# Mutating an antibody Fv against a bacterial MbtH-like domain-containing protein

The target, an MbtH-like domain-containing protein: MASEDLQQDEVLFQVVVNHEEQYSIWPQHKLVPHGWSGVGTSGDKATCLEWIRKVWVDMRPLSVR

The starting Fv, with its heavy (HC) and light (LC) chains each numbered sequentially: VH: QVQLVQSGAEVKKPGSSVKVSCKASGGTFSDLTISWVRQAPGQGLEWMGWIIIVLERLNYAQKFQGRVIITADESSNTAYMELNSLKSEDTAVYYCAKIVPRSYGGVYIFVPSYIDIWGQGTMVTVSS VL: DIVLTQTPLSLPVSLGDQASISCRSSQSLLHSDGETYLHWYLQKPGQSPKLLIYKVSNRASGVPDRFSGSGSGTDFTLKISRVEAEDLGVYFCSQFSHDLTGTFGAGTKLELK

Modelled complex:
């Protein structure tokens, strides 16, 4: 088995959001859990976290803003 | 298991500043959320603020806004709390503590839930 | 904004007694995710606080089953079924608010009669 097959199993992440506009990262290959939706951004962990750092500036739940 | 070890006791004069360090080990430092809590002698616990290290995100208690600076240095795995313009009523034990983030639907959220691990505390005495 | 009121402030007991400590919040601690973020800590003399109960009723690792937490909304209770000498100290309830700020109750000192 070539090393390329192992790289095909490498986990990438997507950014997900809940109804309170709170964000997290989720493995891209797994179904997004109930209560969460993808935002359309994916990549390695660092890429997803950088997106969250820039976009999610008010971390309070939406319901209390 | 994460461990938090704080810098030693300090004696300060009114009007000066103190910077307490909190060195973390036994985990990935950038994944931590660190809270600072103080306790005046014979008194209760008072939350001062927290930092979500990977997001570089801070939140300060209103009472300390403008006097407290919380930072983290990933190269040394150390968080810091600096308190400026010290007064005698700032005499207290200062704790750093690890916050466990919330989880919703099996997904980790970078939002505080509770404190699970406390440092040993740093006594800061402010007297003339 | 959220105030946690603990009663009593001092609770004298004999070893083997049951003990009950109340924490009342100025507003509901039920979050929109269905969780309630009310926690309990024990601080023994000369020590840092230690986590005892998180999210109302979950015992932290190593905490004996004689400790139990309960409550909902604004009213919460910590119970100790049979007080042992190692249980003496100050108990604090704690929460992080919906605006991500934290507060603690004033503490309840569990002490021998």
């Amino acid at each position: 088995m070539a090393s390329e097959d192992l790289q095909q199993d490498e986990v990438l992440f997507q950014v997900v959001v809940n109804h309170e506009e709170q964000y997290s990262i989720w493995p891209q290959h797994k179904l997004v859990p109930h209560g969460w939706s993808g935002v359309g951004t994916s990549g390695d962990k660092a890429t997803c976290l950088e997106w969250i750092r820039k976009v999610w500036v008010d971390m309070r739940p939406l319901s209390v803003r | 298991q994460v461990q938090l070890v704080q810098s030693g006791a300090e004696v300060k004069k009114p009007g000066s500043s103190v910077k307490v360090s909190c060195k973390a080990s036994g985990g990935t430092f950038s994944d931590l959320t660190i809270s600072w809590v103080r306790q005046a002698p014979g008194q209760g616990l008072e939350w001062m603020g927290w930092i979500i290290i990977v997001l570089e995100r801070l939140n300060y208690a209103q009472k300390f806004q403008g006097r407290v600076i919380i930072t983290a240095d990933e190269s040394s795995n150390t968080a810091y709390m600096e308190l400026n313009s010290l007064k005698s009523e700032d005499t207290a034990v200062y704790y750093c503590a690890k916050i466990v983030p919330r989880s919703y639907g099996g997904v980790y959220i970078f939002v505080p839930s509770y404190i699970d691990i406390w440092g040993q505390g740093t006594m800061v005495t402010v007297s003339s | 904004d959220i105030v946690l009121t603990q009663t009593p402030l001092s609770l004298p007991v004999s070893l083997g007694d049951q003990a009950s400590i109340s924490c009342r919040s100025s507003q509901s601690l039920l979050h929109s995710d269905g969780e309630t973020y009310l926690h309990w800590y024990l601080q023994k003399p000369g020590q840092s606080p230690k986590l005892l109960i998180y999210k109302v009723s979950n015992r932290a690792s190593g905490v004996p089953d004689r400790f139990s937490g309960s409550g909902s909304g604004t009213d919460f209770t910590l119970k100790i079924s049979r007080v042992e000498a190692e249980d003496l100290g100050v108990y604090f309830c704690s929460q992080f608010s919906h605006d991500l700020t934290g507060t603690f109750g004033a503490g309840t000192k569990l002490e021998l009669k």

All structures and mutation effects here came from computational predictions, and none was measured.

## HC Leu55→Asn and HC Arg57→Tyr

This candidate was predicted to bind far more loosely than the starting design. In CDR-H2, HC Leu55 had rested against the target's helical Ile52 and Arg53, while HC Arg57 had hydrogen-bonded to the backbone of target Arg53 and Trp56 and touched Met59. The mutant could not be placed reliably, so its contacts were unknown.

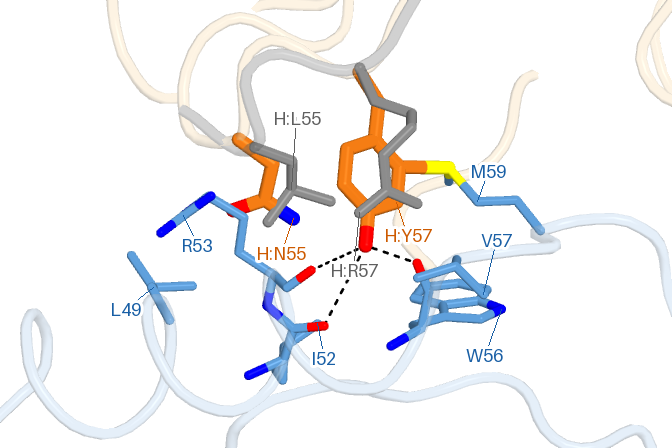
HC Leu55→Asn and HC Arg57→Tyr, with old side chains gray, new ones orange, and target residues, including Ile52, Arg53 and Trp56, blue. In every panel, a dashed line is a polar contact in that particular model; the description keeps to bonds found in a majority of the models.

## HC Arg57→Met and HC Tyr108→Gly

My read of the prediction: probably a loss in affinity. HC Met57 still reached target Met59, but its side chain had no hydrogen-bond donor for the backbone carbonyls. In CDR-H3, HC Gly108 lost tyrosine's backbone hydrogen bond to target Ser24, perhaps because glycine loosened the loop.

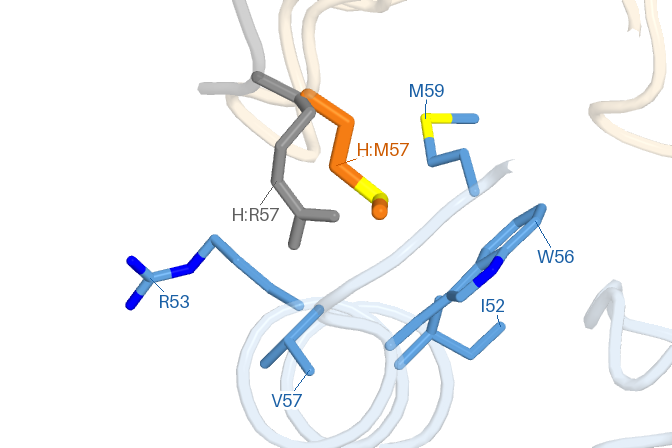
HC Arg57→Met beside target Arg53, Trp56 and Met59.

## HC Arg57→Tyr and HC Gly105→Pro

When these mutations entered the starting design, predicted binding declined sharply. HC Tyr57 touched target Val57 and Met59, trading arginine's hydrogen bonds for bonding to the Met59 backbone. HC Pro105 made no lasting contact, and neighbouring HC Tyr104 lost its backbone bond to target Trp36, suggesting that proline's rigid ring distorted CDR-H3.

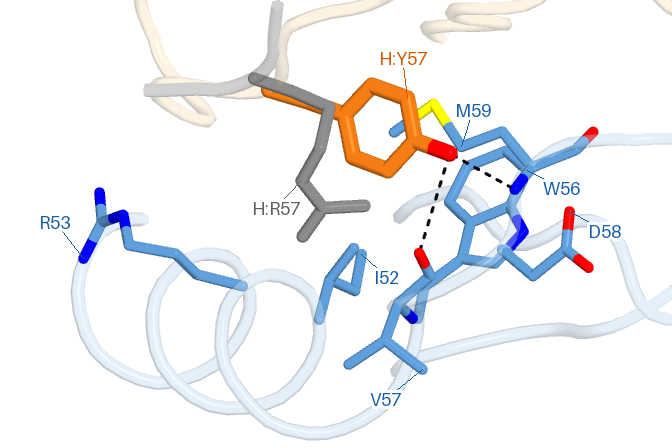
HC Arg57→Tyr near target Trp56, Val57 and Met59.

## HC Tyr108→Val and LC Leu100→Gly

This pair was expected to improve binding, and it became the best design so far. HC Val108 kept the backbone bond to target Ser24, a strand residue, and valine's preference for extended backbones may have suited that pairing.

In CDR-L3, LC Gly100 gave up leucine's contact with target Met59, while LC His98 gained one with target Pro61. HC Phe110 also left target Leu49 and Trp56. Neither mutation could be credited alone.

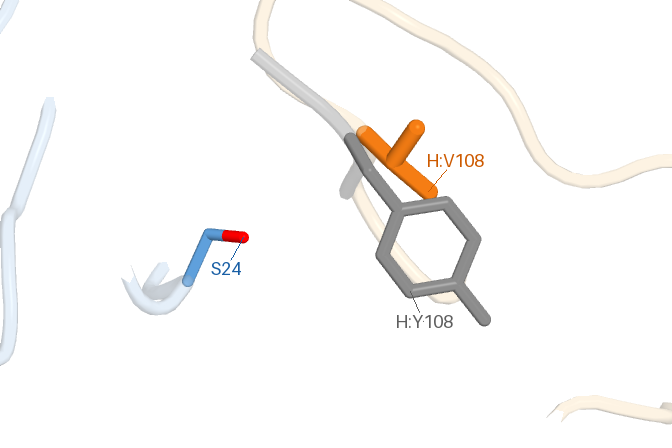
HC Tyr108→Val next to target Ser24.

## HC Glu56→Gly and HC Arg57→Gln

Modelled target engagement was greatly reduced relative to the best design so far. Glycine removed the acidic side chain that had lain against target Arg53. HC Gln57 still touched target Met59 but, being shorter than arginine, may have been unable to reach the backbone. HC Val54 lost its backbone bond to target Arg53 too.

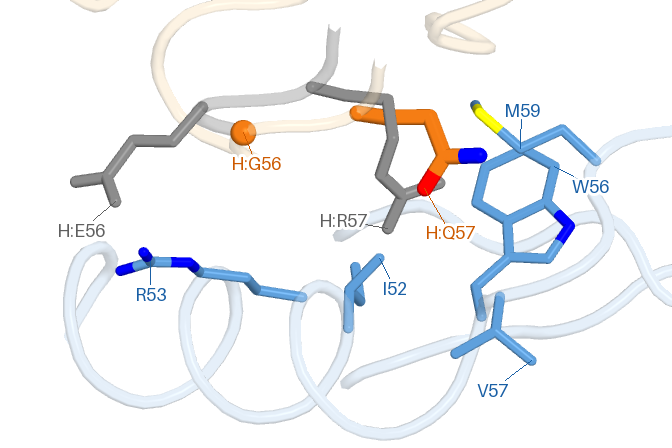
HC Glu56→Gly and HC Arg57→Gln with target Arg53, Trp56 and Met59.

## HC Val107→Ala and LC Ser32→Tyr

These mutations weakened predicted binding. HC Val107 had nestled against target Trp26, Pro33 and Trp36, and the smaller alanine missed Pro33. In CDR-L1, LC Tyr32 exchanged serine's hydrogen bond to target Glu20 for one to Gln22, and leaned on Glu20, Gln22 and Pro61. The added contacts apparently did not repay the losses.

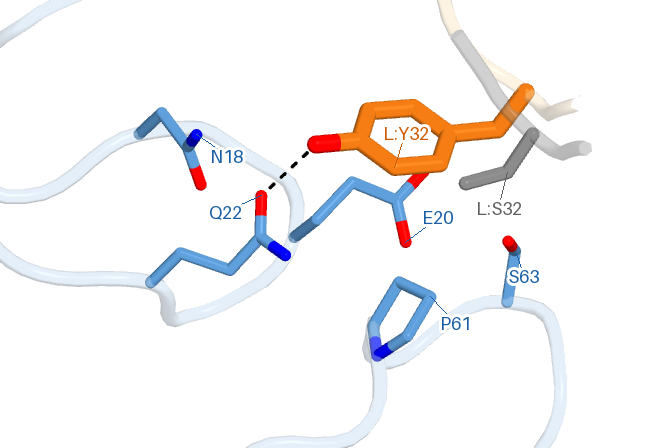
LC Ser32→Tyr among target Glu20, Gln22 and Pro61.

## HC Val54→Ala and HC Gly105→Leu

This candidate was predicted to bind more tightly, and both mutations were carried forward. HC Ala54 preserved valine's contact with target Leu49 and its backbone bond to Arg53, so the extra bulk seemed unnecessary. HC Leu105 settled against target Gly35, in a loop that glycine had only grazed, and HC Leu55 picked up target Trp56. The added packing plausibly helped, though the two mutations' shares were unresolved.

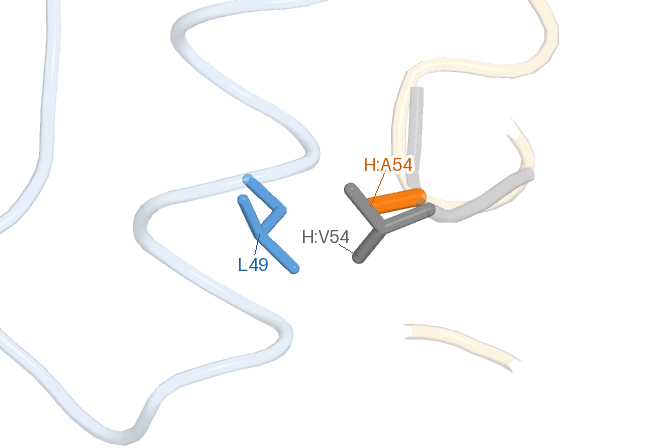
HC Val54→Ala beside target Leu49.

## HC Arg57→Ser and HC Tyr104→Lys

I read this prediction as a large loss in affinity. Serine was probably too short to replace arginine's bonds to the target backbone, and lysine put a charge where tyrosine had met target Asn18, His19 and Trp36. No dependable arrangement of the complex emerged to check either idea.

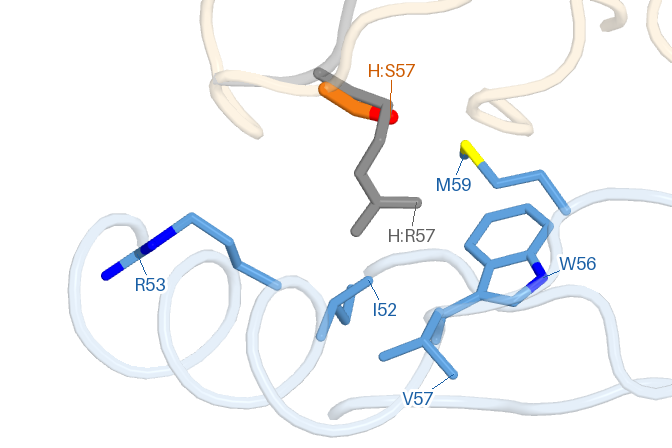
HC Arg57→Ser with target Arg53, Trp56 and Met59.

## HC Gly106→Glu and HC Ile109→Leu

With these mutations in the best design so far, computed binding fell steeply. HC Glu106 only brushed the target around Trp26, much as glycine had, and HC Leu109 retained isoleucine's contacts with target Gln22 and Trp36. HC Leu55 lost target Trp56, but other contacts appeared, so the contacts explained little. The loop may have needed glycine's flexibility or isoleucine's shape.

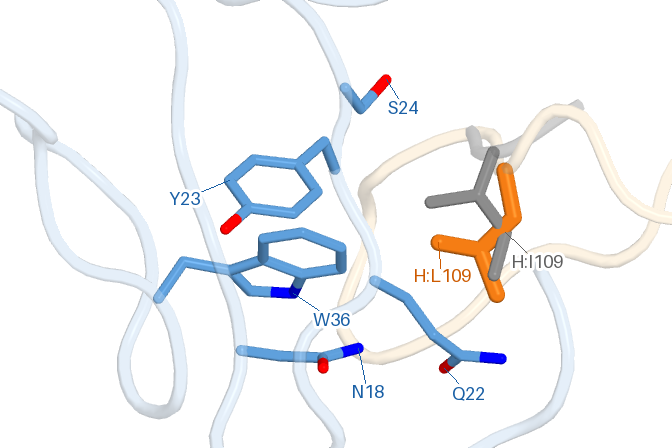
HC Ile109→Leu near target Gln22, Ser24 and Trp36.

## HC Ala54→Asp and LC Ser32→Leu

This pair was expected to weaken binding greatly. HC Asp54 kept alanine's contacts and added a salt bridge to target Lys45, but the bridge from HC Glu56 to target Arg53 disappeared, along with some packing by HC Ile52 and Leu55. LC Leu32 touched target Pro61 in place of hydrogen-bonding to Glu20. The new charge pair may have come at the expense of CDR-H2's overall fit.

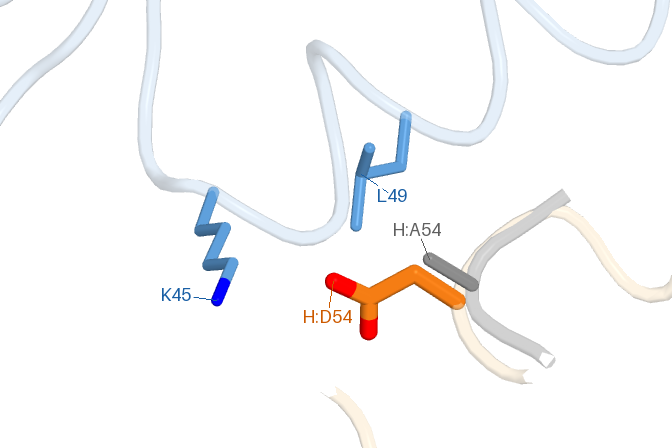
HC Ala54→Asp beside target Lys45 and Leu49.

## HC Tyr104→Ile and HC Leu105→Val

Predicted engagement was comparable to that of the best design so far, which stayed in place. HC Ile104 lost target Asn18 and His19 but held both the packing and the backbone bond at Trp36. HC Val105 left target Gly35 and only skimmed nearby residues. This suggested that Trp36 was the partner that mattered most here.

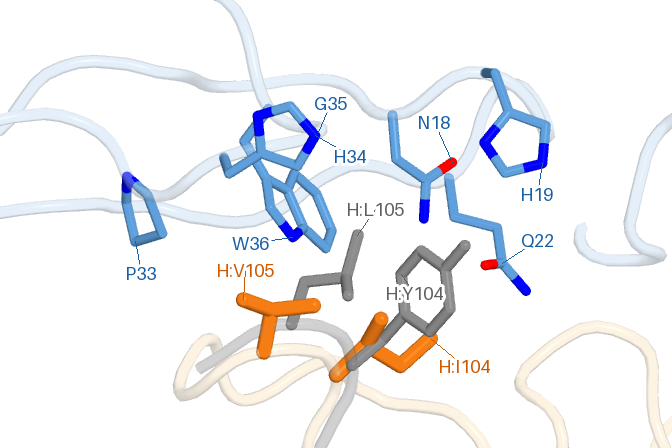
HC Tyr104→Ile and HC Leu105→Val with target Asn18, His19, Gly35 and Trp36.

## HC Gly106→Val and HC Val107→Ser

These mutations severely weakened modelled binding, and the Fv shifted on the target. HC Ser107 met target Trp26 and Pro27, abandoning Pro33 and Trp36, while HC Val106 made only glancing contact. The salt bridge from HC Glu56 to target Arg53 also broke. A hydroxyl probably suited the tryptophan patch poorly, and replacing glycine may have strained the loop.

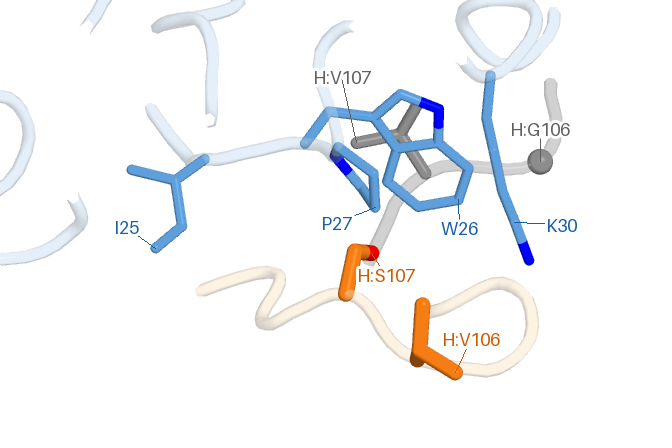
HC Gly106→Val and HC Val107→Ser near target Trp26, Pro27 and Lys30, with the old binder overlaid on the new pose.

## HC Arg57→Leu and HC Val108→Asp

This candidate was predicted to be a far looser binder. HC Leu57 kept only the contact with target Met59, and HC Glu56 lost its salt bridge to target Arg53. HC Asp108 retained the backbone bond to target Ser24. The missing CDR-H2 polar contacts were a likely cause, although the added charge could also have hurt.

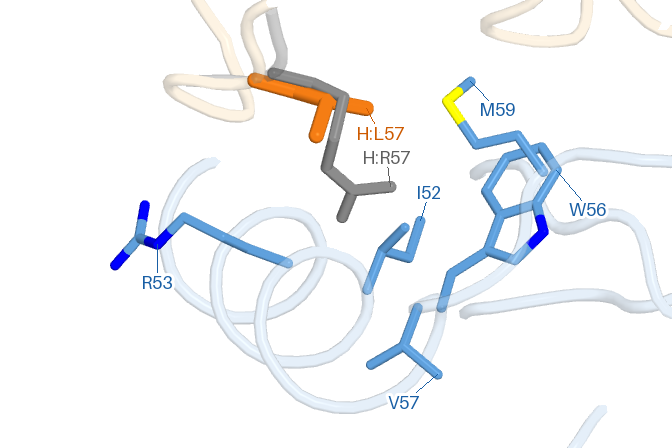
HC Arg57→Leu beside target Arg53, Trp56 and Met59.

## HC Leu55→Phe and HC Val107→Ile

My read here was a large drop in predicted affinity. HC Phe55 kept target Ile52 and exchanged Trp56 for Leu49 and Arg53, while HC Ala54 lost its backbone bond to target Arg53. HC Ile107 touched the same residues as valine, but HC Tyr104 slipped off target Asn18. Either larger side chain might have displaced its neighbours.

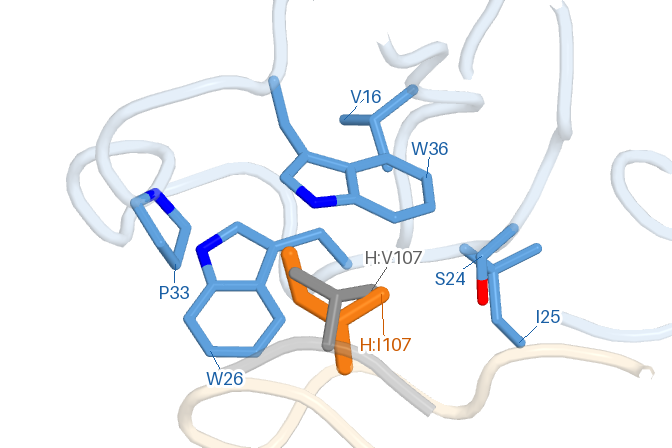
HC Val107→Ile among target Trp26, Pro33 and Trp36.

## HC Leu105→Phe and HC Ile109→Glu

When this pair was introduced, predicted binding dropped a long way. HC Phe105 lost leucine's contact with target Gly35, and HC Glu109 left target Gln22 while staying against Trp36. Pulling a carboxylate out of water to replace a hydrophobic group is usually costly, which may have contributed.

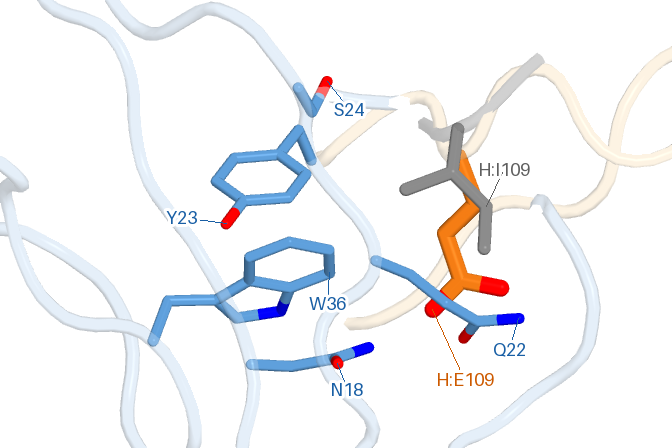
HC Ile109→Glu near target Gln22 and Trp36.

## HC Arg57→Lys and LC His98→Arg

These mutations were expected to weaken binding greatly. HC Lys57 reproduced arginine's bonds to the target backbone, and LC Arg98 kept target Pro61 and Val64 while adding a hydrogen bond to Ser63, so the local contacts did not explain the result. Losses elsewhere may have mattered: HC Val111 left target Trp56, and LC Ser32 no longer bonded to target Glu20.

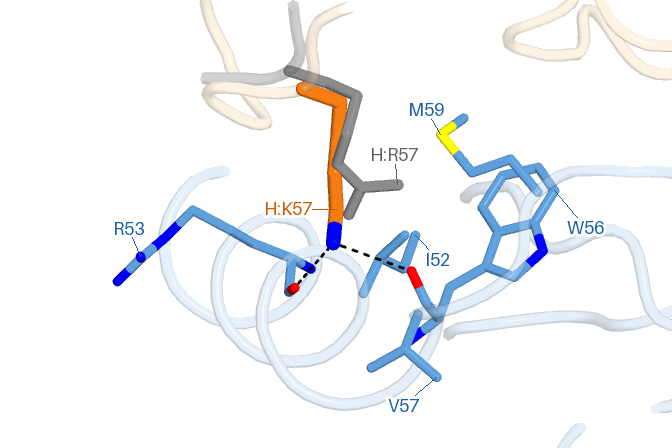
HC Arg57→Lys with target Arg53, Trp56 and Met59.

## HC Ala54→Val and HC Tyr104→Glu

Computed engagement was reduced relative to the best design so far. The restored HC Val54 made the same contacts as alanine, but HC Leu55 lost target Trp56. HC Glu104 still touched and hydrogen-bonded to target Trp36 while losing Asn18 and His19. Isoleucine had shed those contacts without evident cost, so the charge or the return to valine seemed a likelier cause.

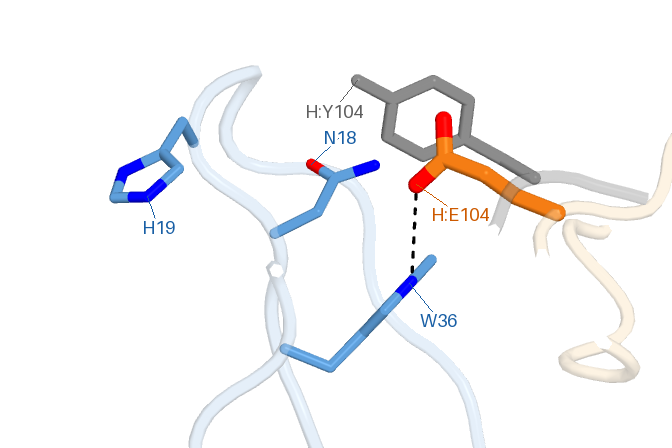
HC Tyr104→Glu beside target Asn18, His19 and Trp36.

## What the predictions favored

The best design overall combined HC Val54→Ala, HC Gly105→Leu, HC Tyr108→Val and LC Leu100→Gly. It had a confidently modelled interface and was predicted to bind far better than the start.

Its sequence: VH: QVQLVQSGAEVKKPGSSVKVSCKASGGTFSDLTISWVRQAPGQGLEWMGWIIIALERLNYAQKFQGRVIITADESSNTAYMELNSLKSEDTAVYYCAKIVPRSYLGVVIFVPSYIDIWGQGTMVTVSS VL: DIVLTQTPLSLPVSLGDQASISCRSSQSLLHSDGETYLHWYLQKPGQSPKLLIYKVSNRASGVPDRFSGSGSGTDFTLKISRVEAEDLGVYFCSQFSHDGTGTFGAGTKLELK

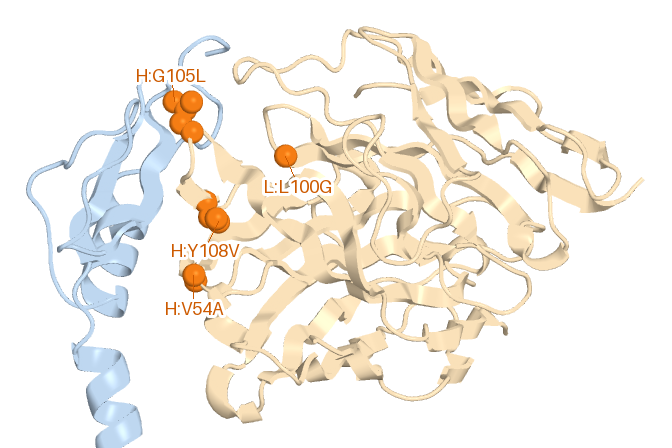
The final complex, with the target pale blue, the binder pale orange and the side chains that differ from the start as orange spheres.

Along the target's Leu49-to-Met59 stretch, the predictions favored a compact CDR-H2 with well-placed polar groups. That meant a small alanine at HC 54, leucine at HC 55, glutamate at HC 56 to pair with target Arg53, and arginine at HC 57 to bond to the target backbone. Every candidate that replaced this arginine fared worse, even with lysine, although each carried a second mutation.

Around target Trp26 and Trp36, they favored a hydrophobic CDR-H3 with backbone bonds to target Ser24 and Trp36. Tyrosine and leucine at HC 104 and 105 did about as well as isoleucine and valine, and the preferred run after them was HC Gly106, Val107, Val108 and Ile109. On the light chain, the best design kept LC Ser32 bonded to target Glu20 and LC His98 against target Pro61 and Val64, with glycine at LC 100. The salt bridge from HC Asp31 to target Lys45 was also retained, but never tested.

Because the mutations came in pairs, these preferences remained inferences. The predictions argued against new charged or polar side chains in the hydrophobic part of CDR-H3, extra bulk at HC 55, 106 or 107, and gaining a new contact at the price of the existing hydrogen bonds and salt bridges.